Scientist: The target is the acyl carrier protein from Belnapia: MLHETVRNVLRRIDDVASSVDTLGNDADLFEAGLSSYGTVEVMVGLESALGIEFPEQMLTRDTFSSINALVRVLQTLRPATAMPAAGSDAVDANGWPVATETAR

The starting minibinder is: SLKEKVEKRLQKILDYNRKLIKSGNKDEDTKKRIKEIAELVIDILENDGDRYGLSEEIKEEIEDFLELLENSDFKEILEEVEEERRQ

Predicted starting complex, target first:
């Protein structure tokens, strides 16, 4: 769910798009070719897809090092007031409908 | 557009870190964050700008940020980053 959201964002980033479907969840994204500009693209893509804003304190190399690292950080951005069931109900964090997972 | 969103986000990163530099807090966590941001923006300026068509406005903002860092209590962090890049 969050993993698929992260993979969908990565598929749109030229640096790693060709590798995303074969990368393991712990594979190092920088070794896979993610650039410094690409990390900002990932950040913006996830902020848009999830309706969040990454805290500046979490903008570290470790945060963007793998799909699992991103998921762990994203999970911490859901404070105790929100415990949505897994499997989004096609709404973002602001309650707005989101596009289907097809990225076309 | 994604480019516009990226550049707006970069501006926020720069603004936040300018405030950290001016605060004078020199704890190790702050130094580490400043170093990582310096590495990020230097890479973007040197390796990614032409490839992604980075605007002149954001290039100037990055250059201004690096000048602030050069003239700050965190100057040695910039020296470390530059030394590491020379390899």
């Amino acid at each position: 769910m969050l993993h698929e959201t992260v993979r969908n964002v990565l598929r749109r980033i030229d640096d790693v798009a060709s590798s995303v479907d074969t990368l393991g969840n712990d594979a190092d994204l920088f070794e896979a070719g993610l650039s410094s500009y690409g990390t900002v693209e990932v950040m913006v893509g996830l902020e848009s897809a999830l309706g969040i804003e990454f805290p500046e304190q979490m903008l570290t190399r470790d945060t963007f090092s793998s799909i699992n690292a991103l998921v762990r950080v994203l999970q911490t951005l859901r404070p105790a007031t929100a415990m949505p069931a897994a499997g989004s109900d096609a709404v973002d964090a602001n309650g707005w409908p989101v596009a289907t997972e097809t990225a076309r | 557009s994604l480019k516009e969103k990226v550049e707006k986000r970069l501006q926020k990163i720069l603004d936040y870190n300018r405030k950290l530099i001016k605060s004078g807090n020199k704890d190790e966590d702050t130094k580490k964050r400043i170093k990582e941001i310096a590495e990020l923006v230097i890479d973007i300026l040197e390796n990614d700008g032409d490839r992604y068509g980075l605007s002149e406005e954001i290039k100037e903002e990055i250059e201004d940020f690096l000048e602030l860092l050069e003239n700050s209590d965190f100057k040695e962090i910039l020296e470390e980053v530059e030394e590491e890049r020379r390899q």

All structures and binding effects here are computed predictions, not measurements.

What happens when the binder takes the edits valine 6 to tyrosine, isoleucine 13 to threonine and aspartate 48 to lysine?

Colleague: The modelled interface deteriorates sharply. Val6 rests against target Tyr37, Val40 and Glu41, whereas tyrosine meets Glu41 and Val44. Thr13 trades packing against target Met43 and Leu59 for a hydrogen bond to Glu56, and Lys48 loses the bond to the target's Tyr37 backbone. Poorer hydrophobic packing may contribute. The start remains the parent sequence.

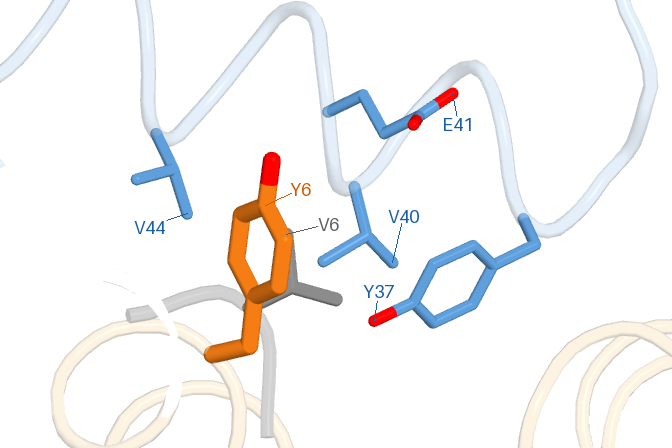
Valine 6 to tyrosine, with the old side chain gray, the new one orange, and target Tyr37, Val40, Glu41 and Val44 blue. These views use one predicted model apiece and draw its polar contacts as dashes; a bond that most other predictions lack is treated as absent in the text.

Scientist: What about lysine 3 to methionine with arginine 9 to tryptophan?

Colleague: This mutant is predicted to bind far more weakly. Arg9 forms salt bridges with target Glu47 and Glu56 and a hydrogen bond to the Phe54 backbone. Tryptophan covers the neighbouring hydrophobic patch but makes none of those links, which probably outweighs Met3's added packing against target Tyr37.

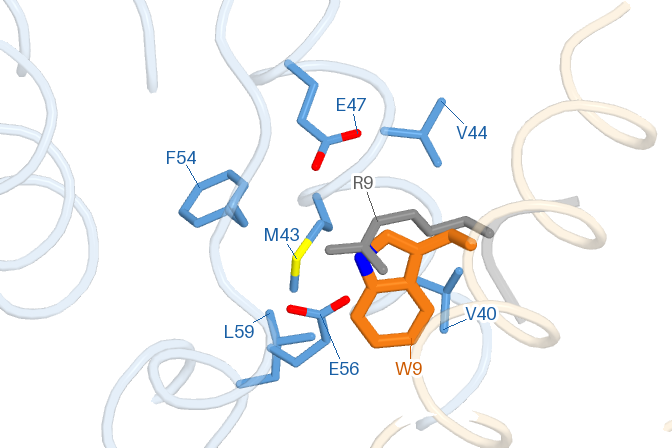
Arginine 9 to tryptophan, near target Met43, Glu47, Phe54 and Glu56.

Scientist: And leucine 2 to methionine with arginine 33 to histidine?

Colleague: The modelled interface improves, making this the parent sequence. Arg33 leans on target Gln57, while histidine bonds to the Glu56 backbone and touches Leu59. Met2 keeps target Val44 but releases Glu41. The compact histidine may fit better, though either edit could be responsible.

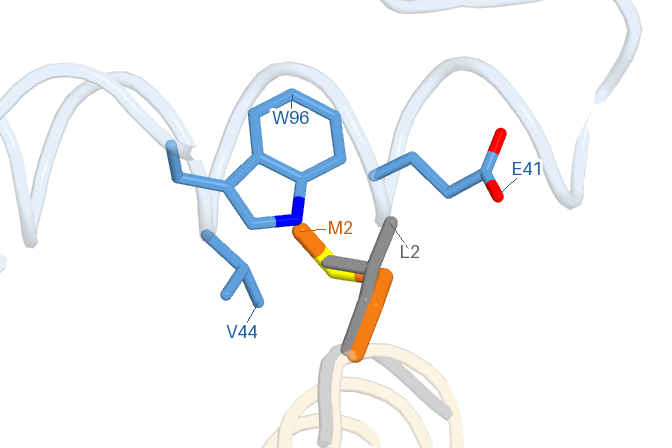
Leucine 2 to methionine, beside target Glu41 and Val44.

Scientist: How does methionine 2 to phenylalanine with valine 6 to leucine fare?

Colleague: Predicted binding is about the same, so neither edit is kept. Phe2 adds target Glu41 and Gly45, and Leu6 retains valine's partners. Binder Lys5 and Asp48 lose contacts, perhaps offsetting the ring's wider reach.

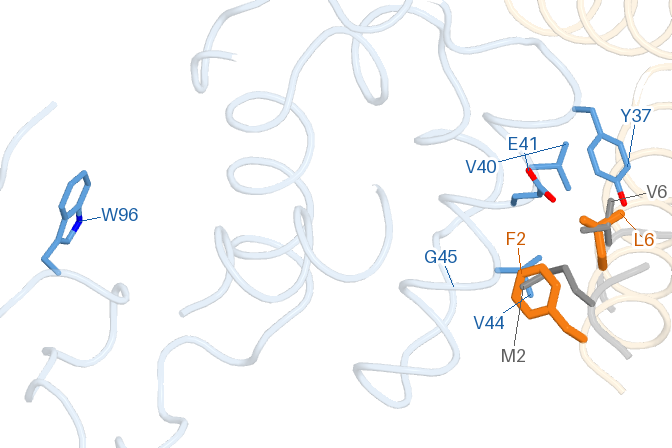
Valine 6 to leucine and methionine 2 to phenylalanine, with target Tyr37, Val40, Glu41 and Val44.

Scientist: Aspartate 48 to asparagine and tyrosine 52 to proline?

Colleague: The modelled interface holds level, and the parent sequence stays. Both loop positions let go of target Tyr37 and lose their hydrogen bonds, including Tyr52's to target Asp15 and Ser35. Those contacts appear dispensable.

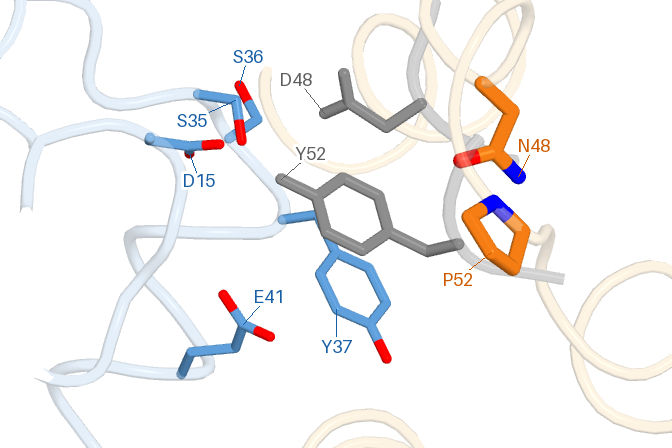
Tyrosine 52 to proline and aspartate 48 to asparagine, near target Asp15, Ser35, Ser36 and Tyr37.

Scientist: What follows from arginine 9 to asparagine, aspartate 43 to alanine and leucine 54 to asparagine?

Colleague: The modelled interface deteriorates greatly. Short, neutral Asn9 hydrogen-bonds to target Glu47 but cannot replace the salt bridges. Ala43 loses the bond to target Ser36, and Asn54 only grazes target Tyr37, where leucine packs. Any of these could matter.

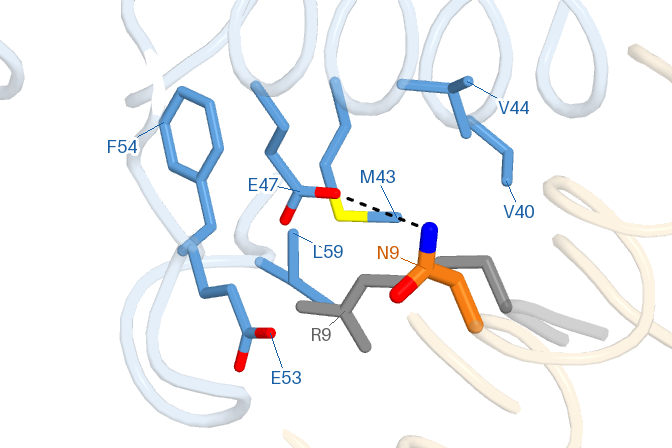
Arginine 9 to asparagine, with target Met43, Val44 and Glu47.

Scientist: And isoleucine 13 to valine with aspartate 48 to glutamine?

Colleague: Predicted binding hardly changes, and the edits are dropped. The smaller Val13 loses target Met43 but keeps Leu59, which binder Ile37 now also meets, possibly compensating. Gln48 preserves the bond to the target's Tyr37 backbone, though not to Ser36.

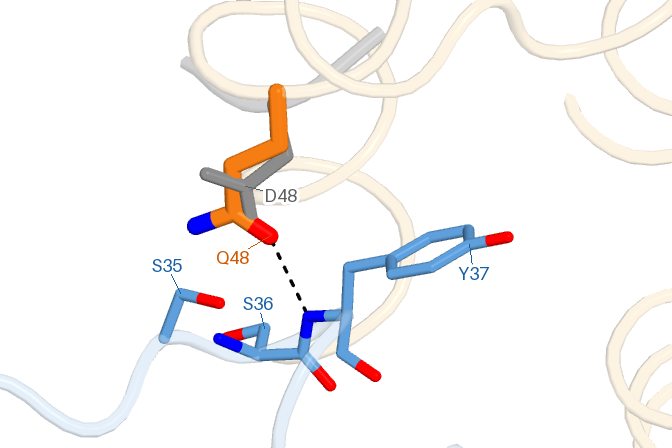
Aspartate 48 to glutamine, beside target Ser35, Ser36 and Tyr37.

Scientist: How about serine 1 to phenylalanine, leucine 40 to lysine and tyrosine 52 to histidine?

Colleague: That mutant is predicted to bind more weakly. Position 1 has no lasting contact either way. Lys40 exchanges packing against target Ser36 for a hydrogen bond to Thr39, while His52 keeps target Tyr37 without tyrosine's hydrogen bonds. Since proline is tolerated at 52, the new charge at 40 is a plausible cause.

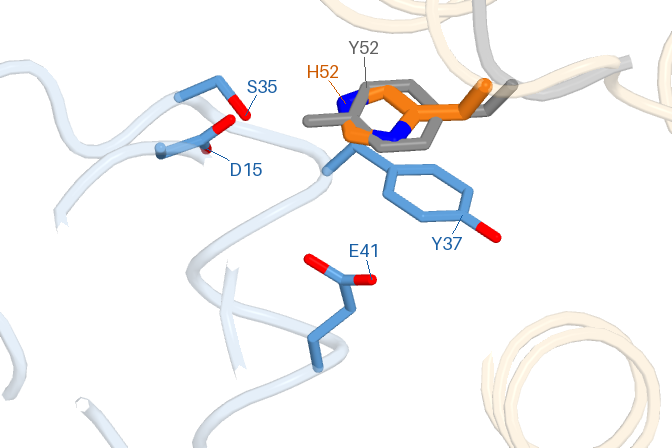
Tyrosine 52 to histidine, near target Asp15, Ser35 and Tyr37.

Scientist: Arginine 9 to tryptophan, glutamate 36 to tryptophan and aspartate 43 to histidine?

Colleague: Here the modelled interface deteriorates severely. Trp36 spreads over target Thr39, Leu59 and Phe64 but loses glutamate's bond to the Arg61 backbone. His43 still bonds to target Ser36. The extra packing apparently cannot make up for the polar links lost at binder positions 9 and 36.

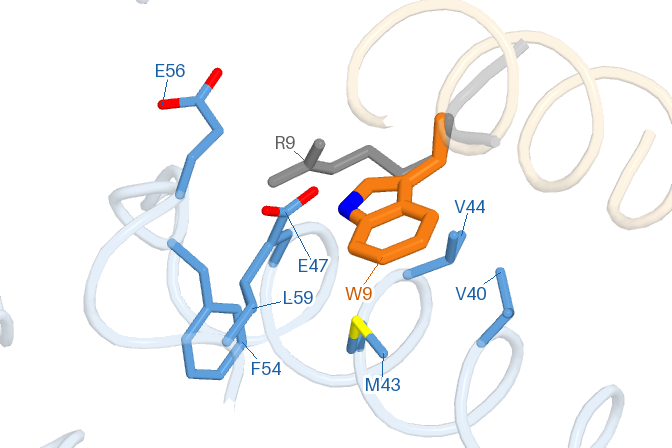
Arginine 9 to tryptophan, among target Val40, Met43, Val44 and Leu59.

Scientist: What do arginine 9 to glutamine, isoleucine 44 to alanine and aspartate 48 to glutamate do?

Colleague: The mutant is predicted to bind much more weakly. Gln9 touches target Val40 and Met43 but engages neither glutamate. Ala44 and Glu48 both disengage from target Ser36 and Tyr37, so the cost may come from two separate patches.

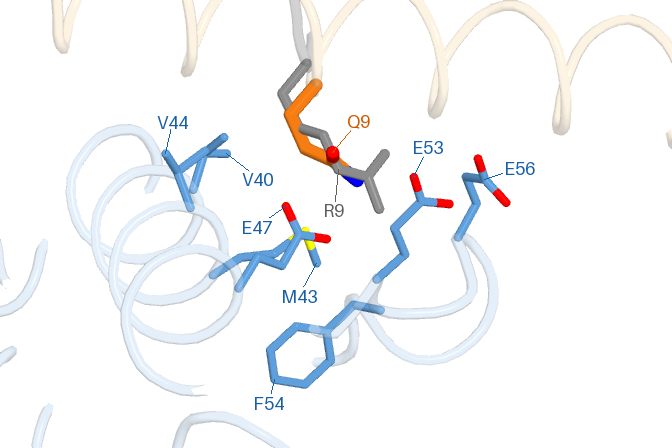
Arginine 9 to glutamine, with target Val40, Met43, Glu47 and Glu56.

Scientist: And methionine 2 to tyrosine, arginine 9 to histidine and tyrosine 16 to asparagine?

Colleague: The modelled interface deteriorates markedly. Tyr2 adds a hydrogen bond to the target's Glu41 backbone, His9 bonds to target Glu47, and Asn16 replaces packing against target Glu56 with a hydrogen bond. These seem poor substitutes for arginine's salt bridges, as histidine is shorter and usually neutral.

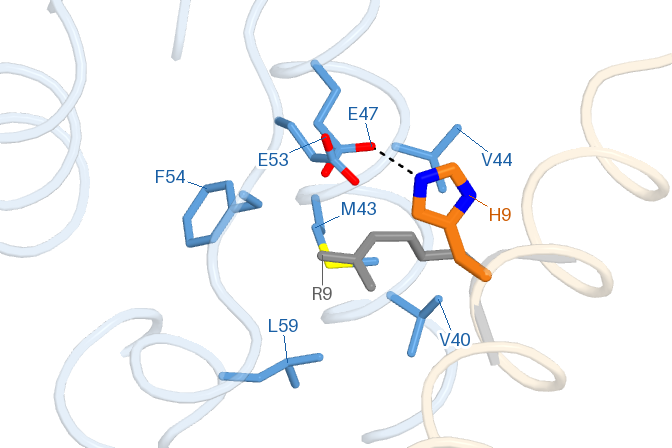
Arginine 9 to histidine, near target Met43, Val44 and Glu47.

Scientist: Isoleucine 44 to histidine with arginine 51 to lysine?

Colleague: With this pair, the design is predicted to bind more weakly. His44 meets target Ser36 and Tyr37 as isoleucine does, but is more polar. Lys51 stays positive yet loses the salt bridge to target Asp15. Either could explain the decline.

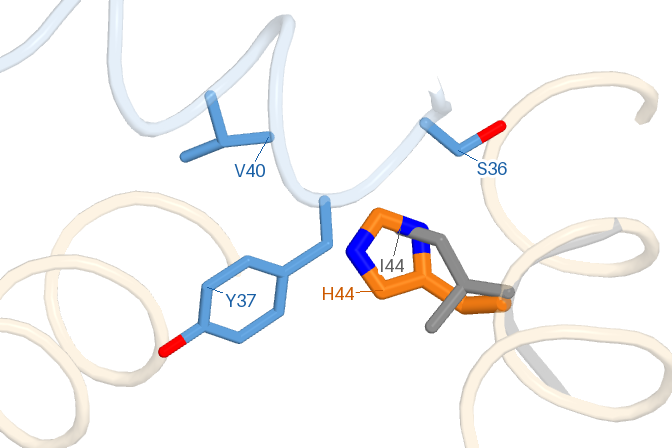
Isoleucine 44 to histidine, with the old binder laid onto the new pose beside target Ser36, Tyr37 and Val40.

Scientist: How do arginine 9 to isoleucine, tyrosine 52 to histidine and leucine 54 to isoleucine fare?

Colleague: The modelled interface deteriorates. Ile9 covers target Val40, Met43 and Val44 without arginine's polar links. His52 loses its hydrogen bonds, though it and Ile54 still touch target Tyr37. A new salt bridge from binder Lys32 to target Asp62 may soften the loss.

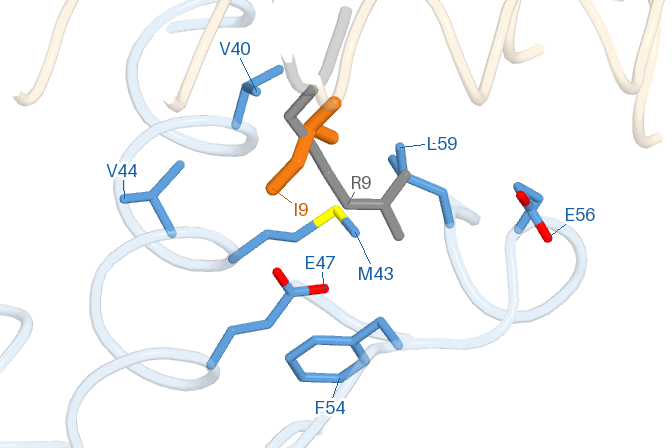
Arginine 9 to isoleucine, among target Val40, Met43 and Val44.

Scientist: What about arginine 9 to tyrosine, glutamate 36 to serine and isoleucine 37 to valine?

Colleague: It is predicted to bind far more weakly. Tyr9 lies against target Val40, Met43 and Leu59, again suggesting that packing cannot replace charge pairing. Ser36 keeps target Thr60 but loses the Arg61 backbone bond, and Val37 gives up a faint contact with target Leu59.

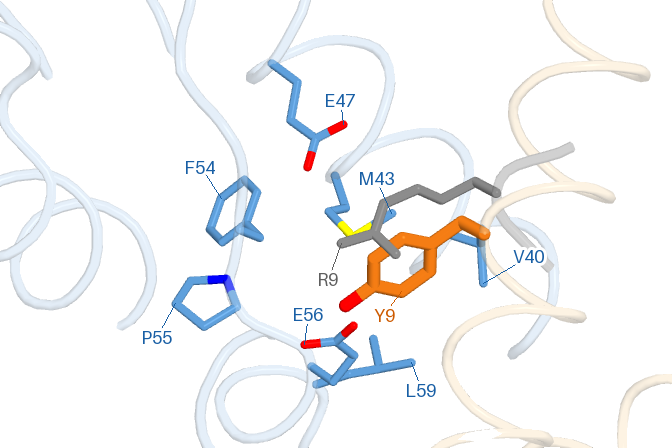
Arginine 9 to tyrosine, with target Val40, Met43, Glu47 and Leu59.

Scientist: Lysine 3 to glutamine, aspartate 43 to glutamate and glycine 53 to glutamine?

Colleague: The modelled interface improves, and this mutant becomes the parent sequence. Glu43 bonds to target Ser36 as aspartate does, position 3 still only brushes target Tyr37, and position 53 has no stable partner. Binder Asp48 and Tyr52 even lose hydrogen bonds, so the contacts do not explain the gain.

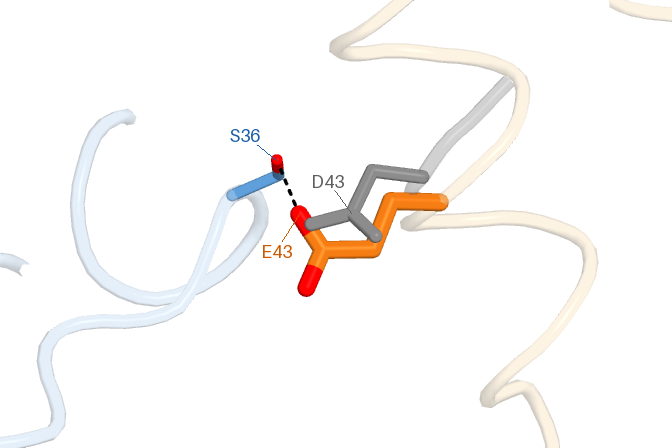
Aspartate 43 to glutamate, beside target Ser36.

Scientist: And asparagine 47 to glutamate with glycine 49 to glutamate?

Colleague: This one is predicted to bind more weakly. Unlike asparagine, Glu47 reaches the target, bonding to the Ser36 and Tyr37 backbone, while position 49 stays out of contact. Added bonds do not account for a decline. Crowded negative charges or the loss of a flexible glycine might strain the binder's loop.

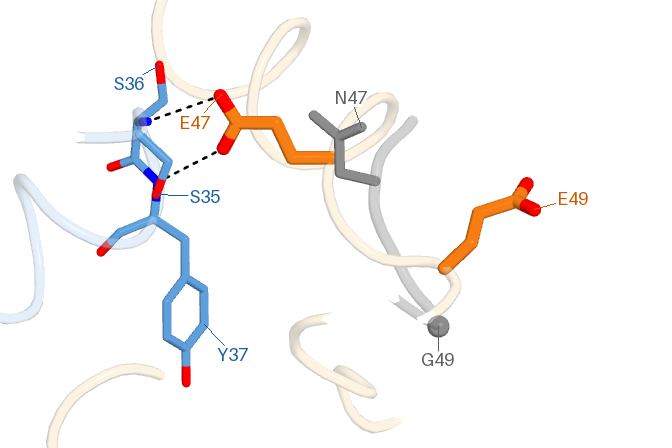
Asparagine 47 to glutamate and glycine 49 to glutamate, near target Ser35, Ser36 and Tyr37.

Scientist: Which design comes out best?

Colleague: The one carrying leucine 2 to methionine, lysine 3 to glutamine, arginine 33 to histidine, aspartate 43 to glutamate and glycine 53 to glutamine. Its interface is confidently modelled, and it is predicted to bind more tightly than the start: SMQEKVEKRLQKILDYNRKLIKSGNKDEDTKKHIKEIAELVIEILENDGDRYQLSEEIKEEIEDFLELLENSDFKEILEEVEEERRQ

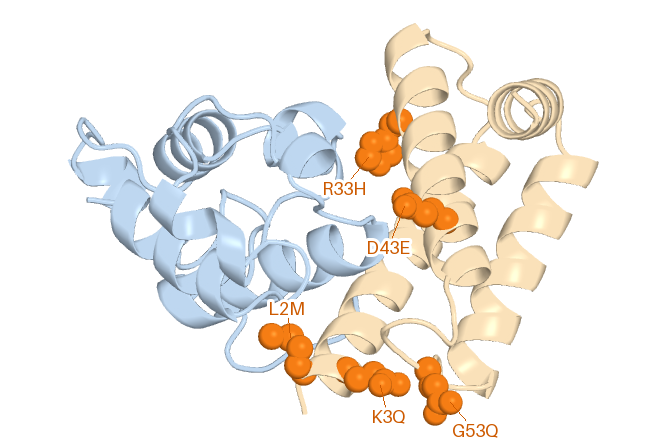
The final complex, with the target pale blue, the binder pale orange and side chains that differ from the start as orange spheres.

Scientist: What does this target want from a binder?

Colleague: Above all, the predictions favor arginine at binder position 9. Its long stem lies across target Val40, Met43 and Val44, while its charged tip joins Glu47, Glu56 and the Phe54 backbone. Every mutant replacing it fares worse, although each also carries other edits.

Around it, they favor aliphatic side chains at binder positions 6, 13, 40 and 44, facing the target's Ser36 to Met43 stretch and Leu59. The best design also has His33 against target Leu59, Glu36 bonded to the target's Arg61 backbone, Glu43 bonded to target Ser36, and Arg51 paired with target Asp15, though no mutant isolates their contributions. Hydrogen bonds from binder positions 48 and 52 look optional.

The predictions argue against making those aliphatic positions polar, adding acidic residues around binder Asp48, or trading Arg9's salt bridges for aromatic bulk.